Mutating a minibinder against SufBD

A phenylalanine offers its aromatic ring at the binding site on the SufBD protein of Eisenbergiella massiliensis, on a largely helical surface that mixes hydrophobic and positively charged side chains. Binding effects here come from predictions on computed structures, and nothing is measured.

Target sequence, possibly one domain of the protein: MKITEEYIREQIQLLYSKDSNTGYAALKELQDASHEDCMVYTHLNEFFDMLENKNSFVRTRGLVLIAENAIWDEKGIIDRFFDSYLQHITDEKPITARQCIKLLPTIAKHKPELIKRMTETLRSADLSCYKESMQPLVKKDIEEALAQIQE

Starting minibinder, 65 residues: VDLRKKLSPEELLAARSAAEAFIVARRASGRPADVTVDEILANPRRYSDFPDDMKDFYAFLDSLQ

Computed backbone of the complex, before any changes:
Amino acid sequence: MKITEEYIREQIQLLYSKDSNTGYAALKELQDASHEDCMVYTHLNEFFDMLENKNSFVRTRGLVLIAENAIWDEKGIIDRFFDSYLQHITDEKPITARQCIKLLPTIAKHKPELIKRMTETLRSADLSCYKESMQPLVKKDIEEALAQIQE
Amino acid sequence: VDLRKKLSPEELLAARSAAEAFIVARRASGRPADVTVDEILANPRRYSDFPDDMKDFYAFLDSLQ
């Protein structure tokens, strides 16, 4: 099926849905399109806007789409706004933080200039904001991400 | 109810993280941690009598209704 810019914009609006099946289906469509060409990438600034949403699923969908479009980011938009991404390593919702961390190797694969900064942030992350039962899980995710990023 | 049949993929990912944390809390309280994430998700009410760390898990589950 040929993907149009109109279809992409429709799917982006569905990313804000509170109905999780609707939002996830839109995410999957946009991920698939991101693997084909740079059409989804042209909306990267909106995915950074999604990181400010009160709904943790919307924030996570934004994180995924930023990472999946790192391959297309010749203009260095991710580089410029990377602080906004990195803040979610300690996102208030642990599942969003865990996804943020697990996606970093995907970004590192296409953005070696960001590796030093992401590893410094991962190593300095303060996990005391999470419950004691969750802290070792996030710590394990950090260690796994560092291993995948490290040369 | 079996959450694996009810939740969307992204909701299920969150539920799995909560179940992992429950196992960590159970181990820290000195109880046997021989339950799996899948067993918890298949029948979460079976584990409702466990430590306060399960309060967040059940609050999360209630938020998905």

That phenylalanine is target F57. The binder's first helix runs past it, from target S20, Y24 and R61, across target I95 and R98, to target S133 and L137. Its third helix reaches target K131. Mutations always refer to the binder, and each round is compared with the parent sequence, the best design so far.

Round 1. D53E lengthens an acidic side chain in helix 3 that has no stable contact with the target. Predicted binding is essentially unchanged, and the mutation is not kept. The glutamate finds no lasting partner either, which may explain the small effect.

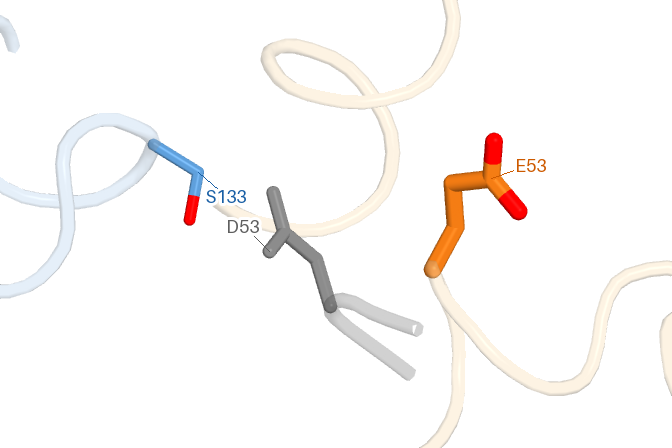
D53E near target S133, with the old side chain gray, the new one orange and the target blue. In every panel, a dashed line is a polar contact in that particular model; the description keeps to bonds found in a majority of the models.

Round 2. E10P and A21Q both alter helix 1. Binder E10 hydrogen-bonds to target S20, lies against target S20, Y24 and F57, and forms a salt bridge with target R61, while binder A21 rests on target S133. The pair is far less likely to bind, by the model, and no reliable pose emerges. Proline removes the charge and may disturb the helix, but its effect cannot be separated from the glutamine's.

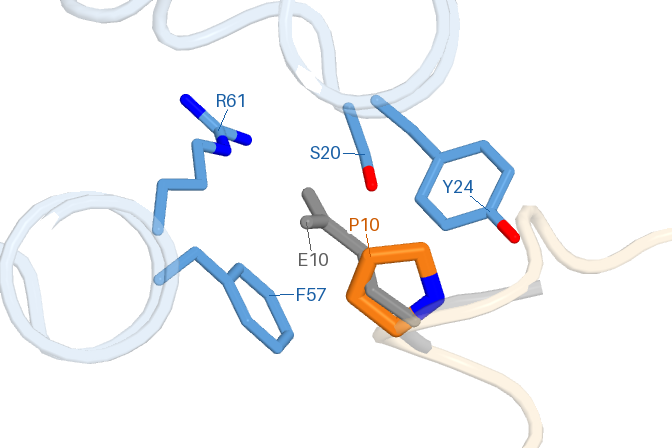
E10P overlaid on the parent's pose, with target S20, Y24, F57 and R61.

Round 3. S17R replaces a helix 1 serine that hydrogen-bonds to target R98, and A21T replaces the alanine against target S133. Together they are predicted to impair binding severely. The binder cannot be placed with confidence. Repulsion between the new arginine and target R98 is plausible, though the branched threonine could also contribute.

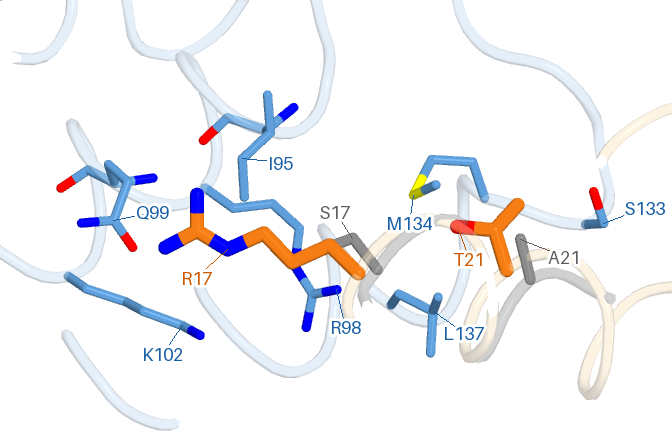
S17R and A21T overlaid on the parent's pose, with target residues including R98 and S133.

Round 4. E10Q neutralizes the glutamate paired with target R61, and A21T again enlarges the alanine beside target S133. Much weaker binding is predicted, with no trustworthy pose to inspect. Glutamine keeps roughly the shape of glutamate but cannot form its salt bridge. That suggests the charge matters, although A21T confounds the comparison.

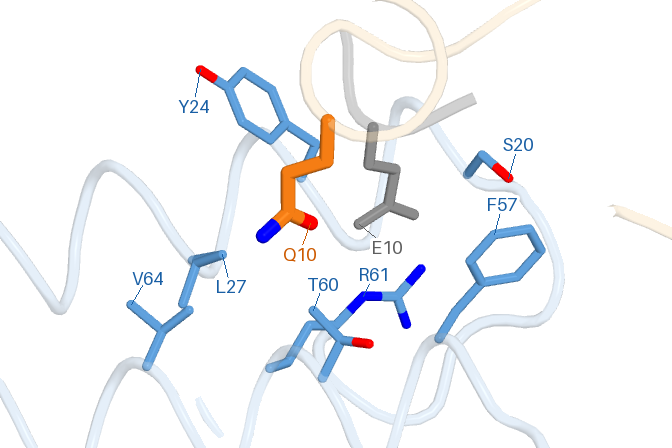
E10Q among target residues including S20, Y24, F57 and R61.

Round 5. E10N alone puts a shorter, neutral amide in place of the glutamate that reaches target S20, Y24, F57 and R61. By the model, binding becomes far less likely. No dependable pose is found, and this time the loss traces to one position. Binder E10 probably contributes through its charge, its reach or both.

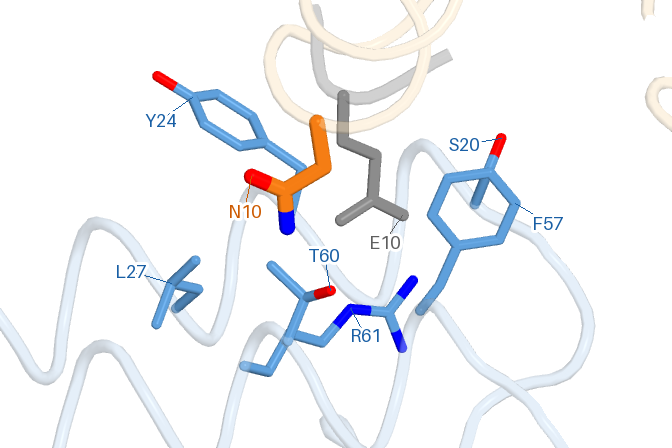
E10N with target S20, Y24, L27, F57, T60 and R61.

Round 6. P9F and V24Y add aromatic rings to helix 1, where the proline touches target Y24 and the valine touches target S133 and L137. The variant is predicted to bind much more weakly. Binder F9 still meets target Y24, and the new tyrosine meets target S133 and P136. Binder S8 loses its packing against target S20 and N21, as does binder E10 against target S20. One or both rings may be too bulky for the helix to sit as before.

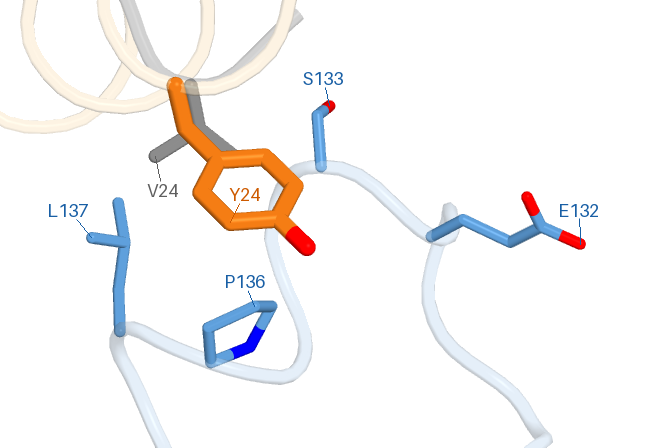
V24Y with target E132, S133, P136 and L137.

Round 7. E10M and E20W make two helix 1 glutamates hydrophobic. The first pairs with target R61, and the second pairs with target R98 while leaning on target L137. The predicted impairment of binding is large, and the complex has no convincing arrangement. Leaving both arginines without their acidic partners is a likely cause, though the share due to E20W is unknown.

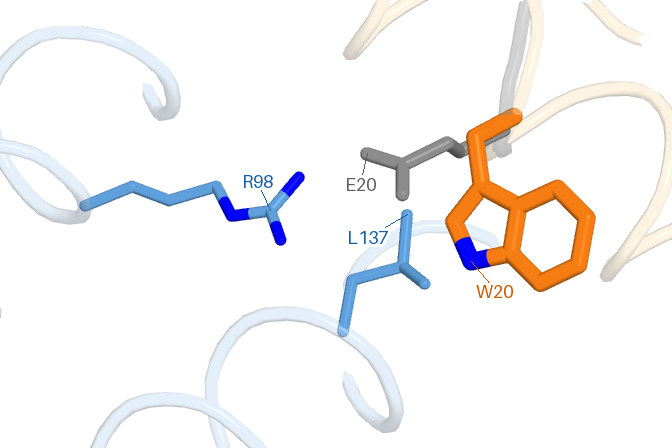
E20W overlaid on the parent's pose, with target R98 and L137.

Round 8. L13P replaces the leucine against target I95 and Q99, and A21I enlarges the alanine at target S133. The model makes this design far less likely to bind. The pose shifts: the proline only grazes target I95, the isoleucine meets target S133 and L137, and binder S8 and E10 lose packing around target S20. A proline within helix 1 removes a backbone hydrogen bond and probably distorts it, though the isoleucine may also displace it.

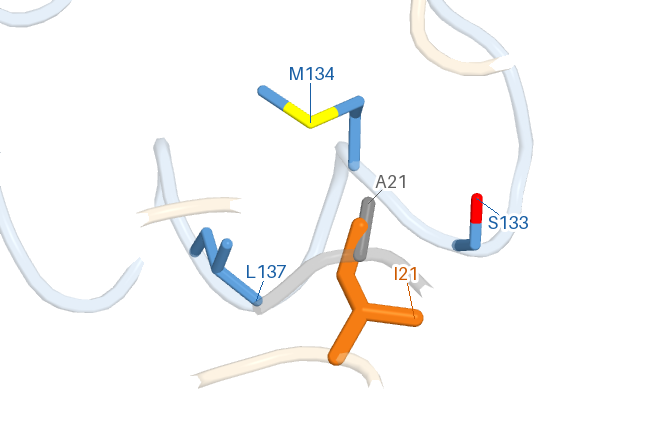
A21I with target S133, M134 and L137.

Round 9. A14V enlarges a helix 1 alanine that touches target I95. F57L changes the binder's own F57, a helix 3 residue with no persistent target contact. This design is predicted to bind more tightly and becomes the parent sequence. Binder V14 spans target F57 and I95, binder L57 stays out of contact, and binder F60 now meets target F57. Some packing goes, between binder S8, E10 and L13 and target N21, S20 and Q99 respectively. Better burial of the target's phenylalanine seems to outweigh this, but neither mutation can be credited alone.

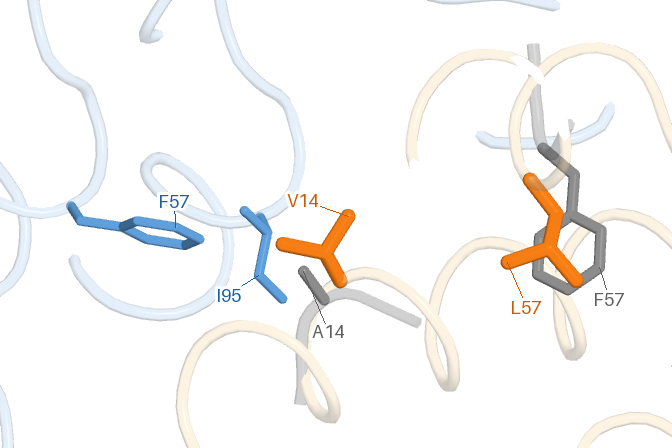
Binder mutations A14V and F57L with target F57 and I95.

Round 10. N43D adds a negative charge at a loop position with no regular target partner. Modelled binding stays about level, so the parent sequence stands. The aspartate also makes no steady contact and is presumably too distant to matter.

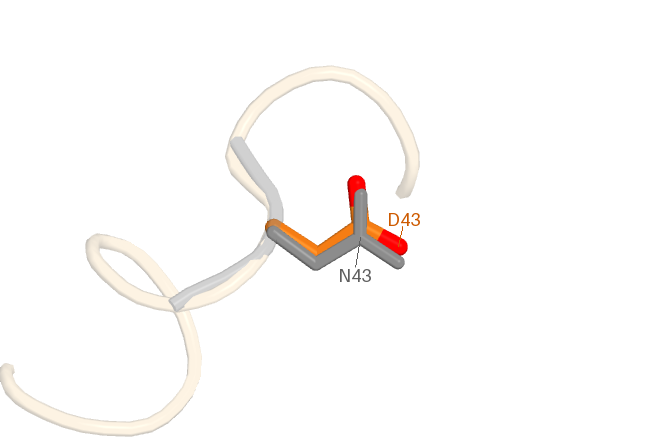
N43D, with no target residue close enough to draw.

Round 11. D53E returns, now alongside the inherited V14 and L57, at an aspartate that still lacks a stable target contact. It is predicted to improve binding and joins the parent sequence. Binder E53 gains no partner, and the only new feature is binder K55 lying near target K131, a pairing of like charges. The contacts do not explain the gain. The contrast with round 1 suggests that the surrounding sequence matters.

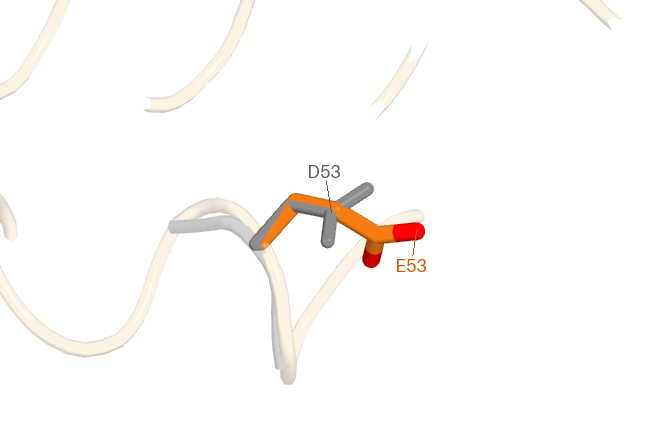
D53E, with no target residue near enough to show.

Round 12. D38E lengthens an acid in helix 2 that does not steadily touch the target. The variant is about as likely to bind, by the model, and is set aside. The glutamate remains unengaged. Binder V24 loses a contact it has with target P136 in the parent sequence, apparently at little cost.

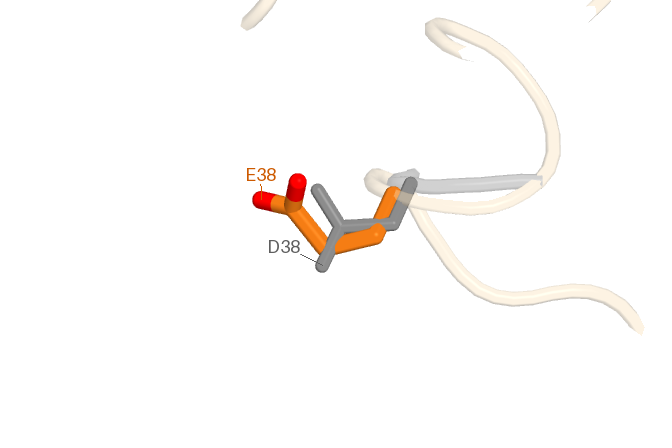
D38E, with no target residue within drawing distance.

Round 13. N43D is repeated on the parent sequence carrying E53, where the loop asparagine again has no lasting target contact. Predicted binding hardly moves, and the asparagine stays. As in round 10, the added charge finds nothing on the target to pair with.

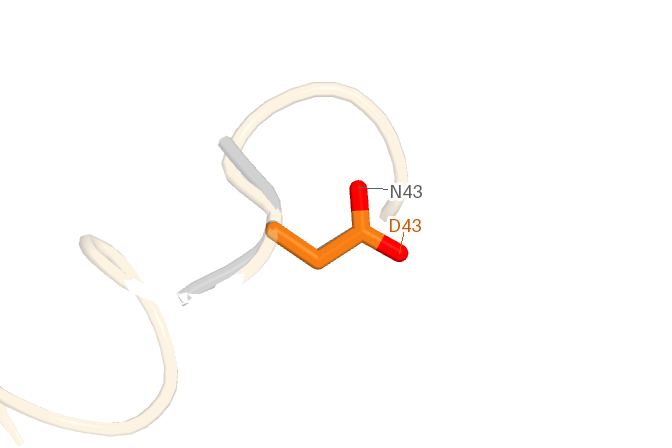
N43D, with no target residue close enough to appear.

Round 14. V14E puts a charge where valine touches target F57 and I95, and V24A trims the valine against target S133, P136 and L137. The pair is predicted to bind more weakly. Binder E14 keeps target I95 and forms a salt bridge with target K93 but leaves target F57, while binder A24 only brushes target S133 and L137. Binder S8 and L13 regain target N21 and Q99 respectively. These gains apparently fail to repay the hydrophobic packing lost at the two sites.

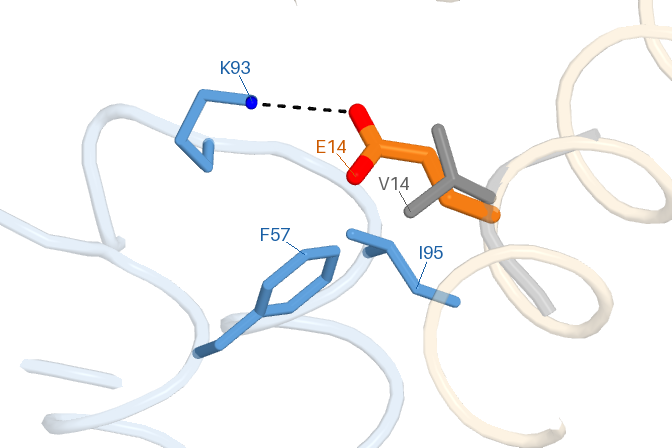
V14E with target F57, K93 and I95.

Round 15. E10L replaces the glutamate bonded to target S20 and R61, and F60Y adds a hydroxyl to the helix 3 ring against target F57. Binding is predicted to be greatly impaired. The leucine lies against target F57 and T60 without either polar bond, and the tyrosine scarcely reaches target F57. Binder K55 and D56 leave target K131, while binder E53 hydrogen-bonds to target S133 and binder L13 regains target Q99. The lost salt bridges at target R61 and K131 are plausible causes, though neither mutation is isolated.

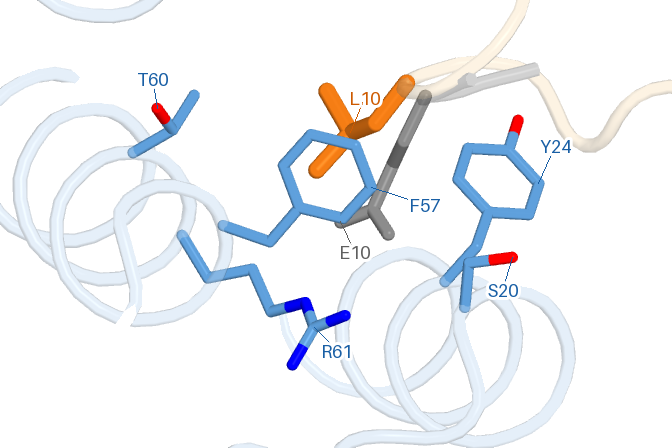
E10L with target S20, Y24, F57, T60 and R61.

Round 16. A21V enlarges the alanine at target S133, and D56K reverses the charge of the helix 3 aspartate that forms a salt bridge with target K131. The model predicts much weaker binding. The valine contacts target M134 instead, and the lysine makes only glancing contact with target K131. Binder V24 loses target P136, binder K55 moves away from target K131, and binder L13 picks up target Q99. Turning attraction into repulsion probably hurts, and crowding at binder position 21 may add to it.

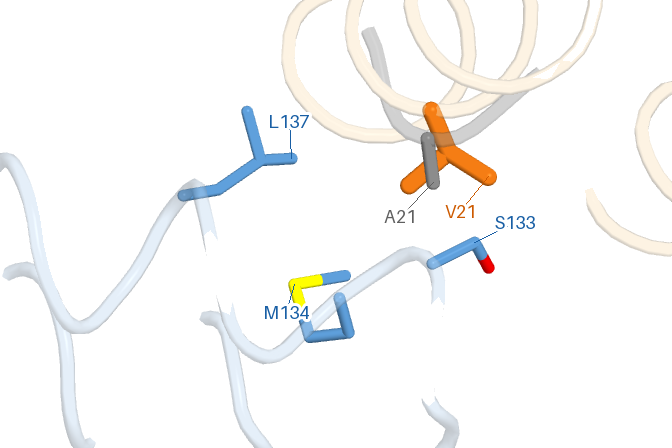
A21V with target S133, M134 and L137.

Round 17. E10Y puts an aromatic ring in place of the acidic partner of target R61, and L13M replaces the leucine on target I95. This variant is far less likely to bind, by the model. Its placement is too uncertain for contacts to be read. Methionine is the milder substitution, so losing the glutamate is the likelier cause, in line with round 5.

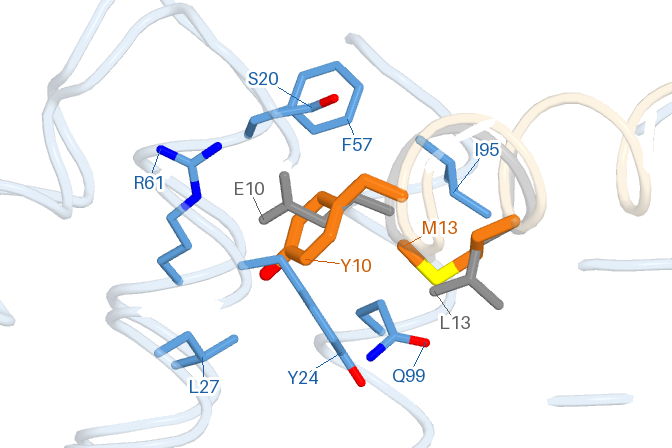
E10Y and L13M with target residues including Y24, F57, R61 and I95.

Round 18. M54V and F60Q change helix 3, where the methionine has no consistent target contact and the phenylalanine rests against target F57. Weaker binding is predicted. Neither new side chain holds a target contact. Binder L13 loses target I95, which binder S17 now touches, and binder V24 loses target P136 and L137. Removing the contact between aromatic rings may loosen the interface, although valine, a poorer helix former than methionine, could also be responsible.

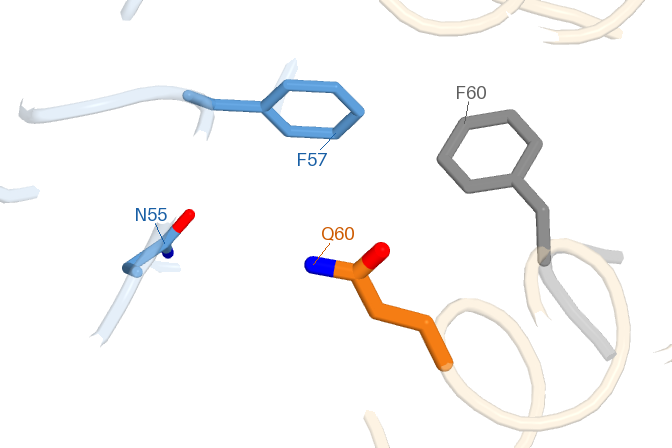
F60Q with target N55 and F57, the parent binder overlaid on the new pose.

Round 19. E11V replaces a helix 1 glutamate lying against target S20 and F57. This single mutation is predicted to impair binding. The valine keeps target F57 but not target S20, against which binder E10 now packs. No salt bridge with the target is lost, so the cost may lie in valine's shorter reach or its poorer fit in a helix.

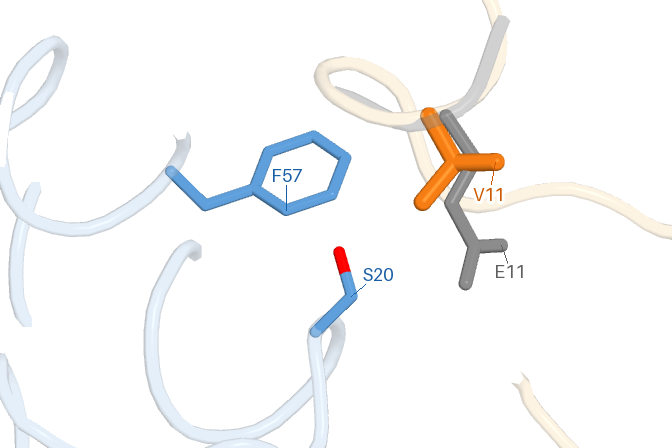
E11V with target S20 and F57.

The best design overall comes from round 11. It carries A14V, D53E and F57L, has a confidently modelled interface, and is predicted to bind more tightly than the start.

Final sequence: VDLRKKLSPEELLVARSAAEAFIVARRASGRPADVTVDEILANPRRYSDFPDEMKDLYAFLDSLQ

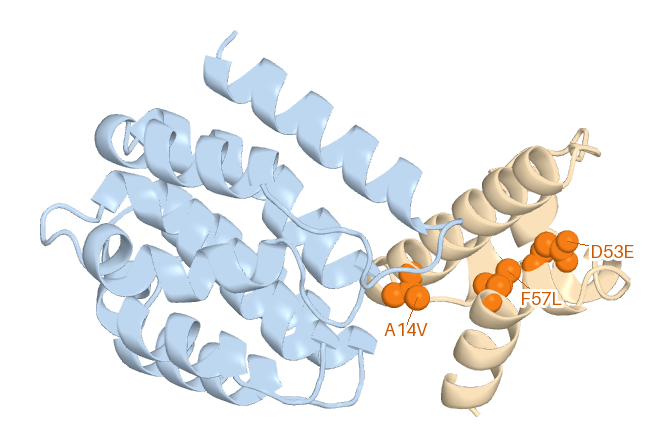
The final complex, with the target pale blue, the binder pale orange and side chains that differ from the start as orange spheres.

The predictions favor a binder that covers target F57 and I95 with hydrophobic side chains and meets the nearby positive charges with acids. The clearest preference is glutamate at binder position 10, bonded to target S20 and R61. Every variant lacking it fares far worse, including the single mutation E10N. Glutamate is also favored over valine at binder position 11. Binder E20 and D56 pair with target R98 and K131, though the support for keeping them comes from double mutations.

For the hydrophobic patch, the favored arrangement has binder L13 on target I95, binder F60 on target F57, and binder V14 touching both. Binder V24 covers target P136 and L137, while the small binder residues S17 and A21 sit against target R98 and S133. Binder E53, and L57 as part of a pair, accompany predicted gains without steady target contacts.

The predictions argue against removing the interface acids. Less certainly, because those mutations come in pairs, they also disfavor positive charges facing target R98 or K131, a new proline within helix 1, larger residues at binder position 21, aromatic rings at binder positions 9 and 24, and more polar replacements for binder V14 or F60.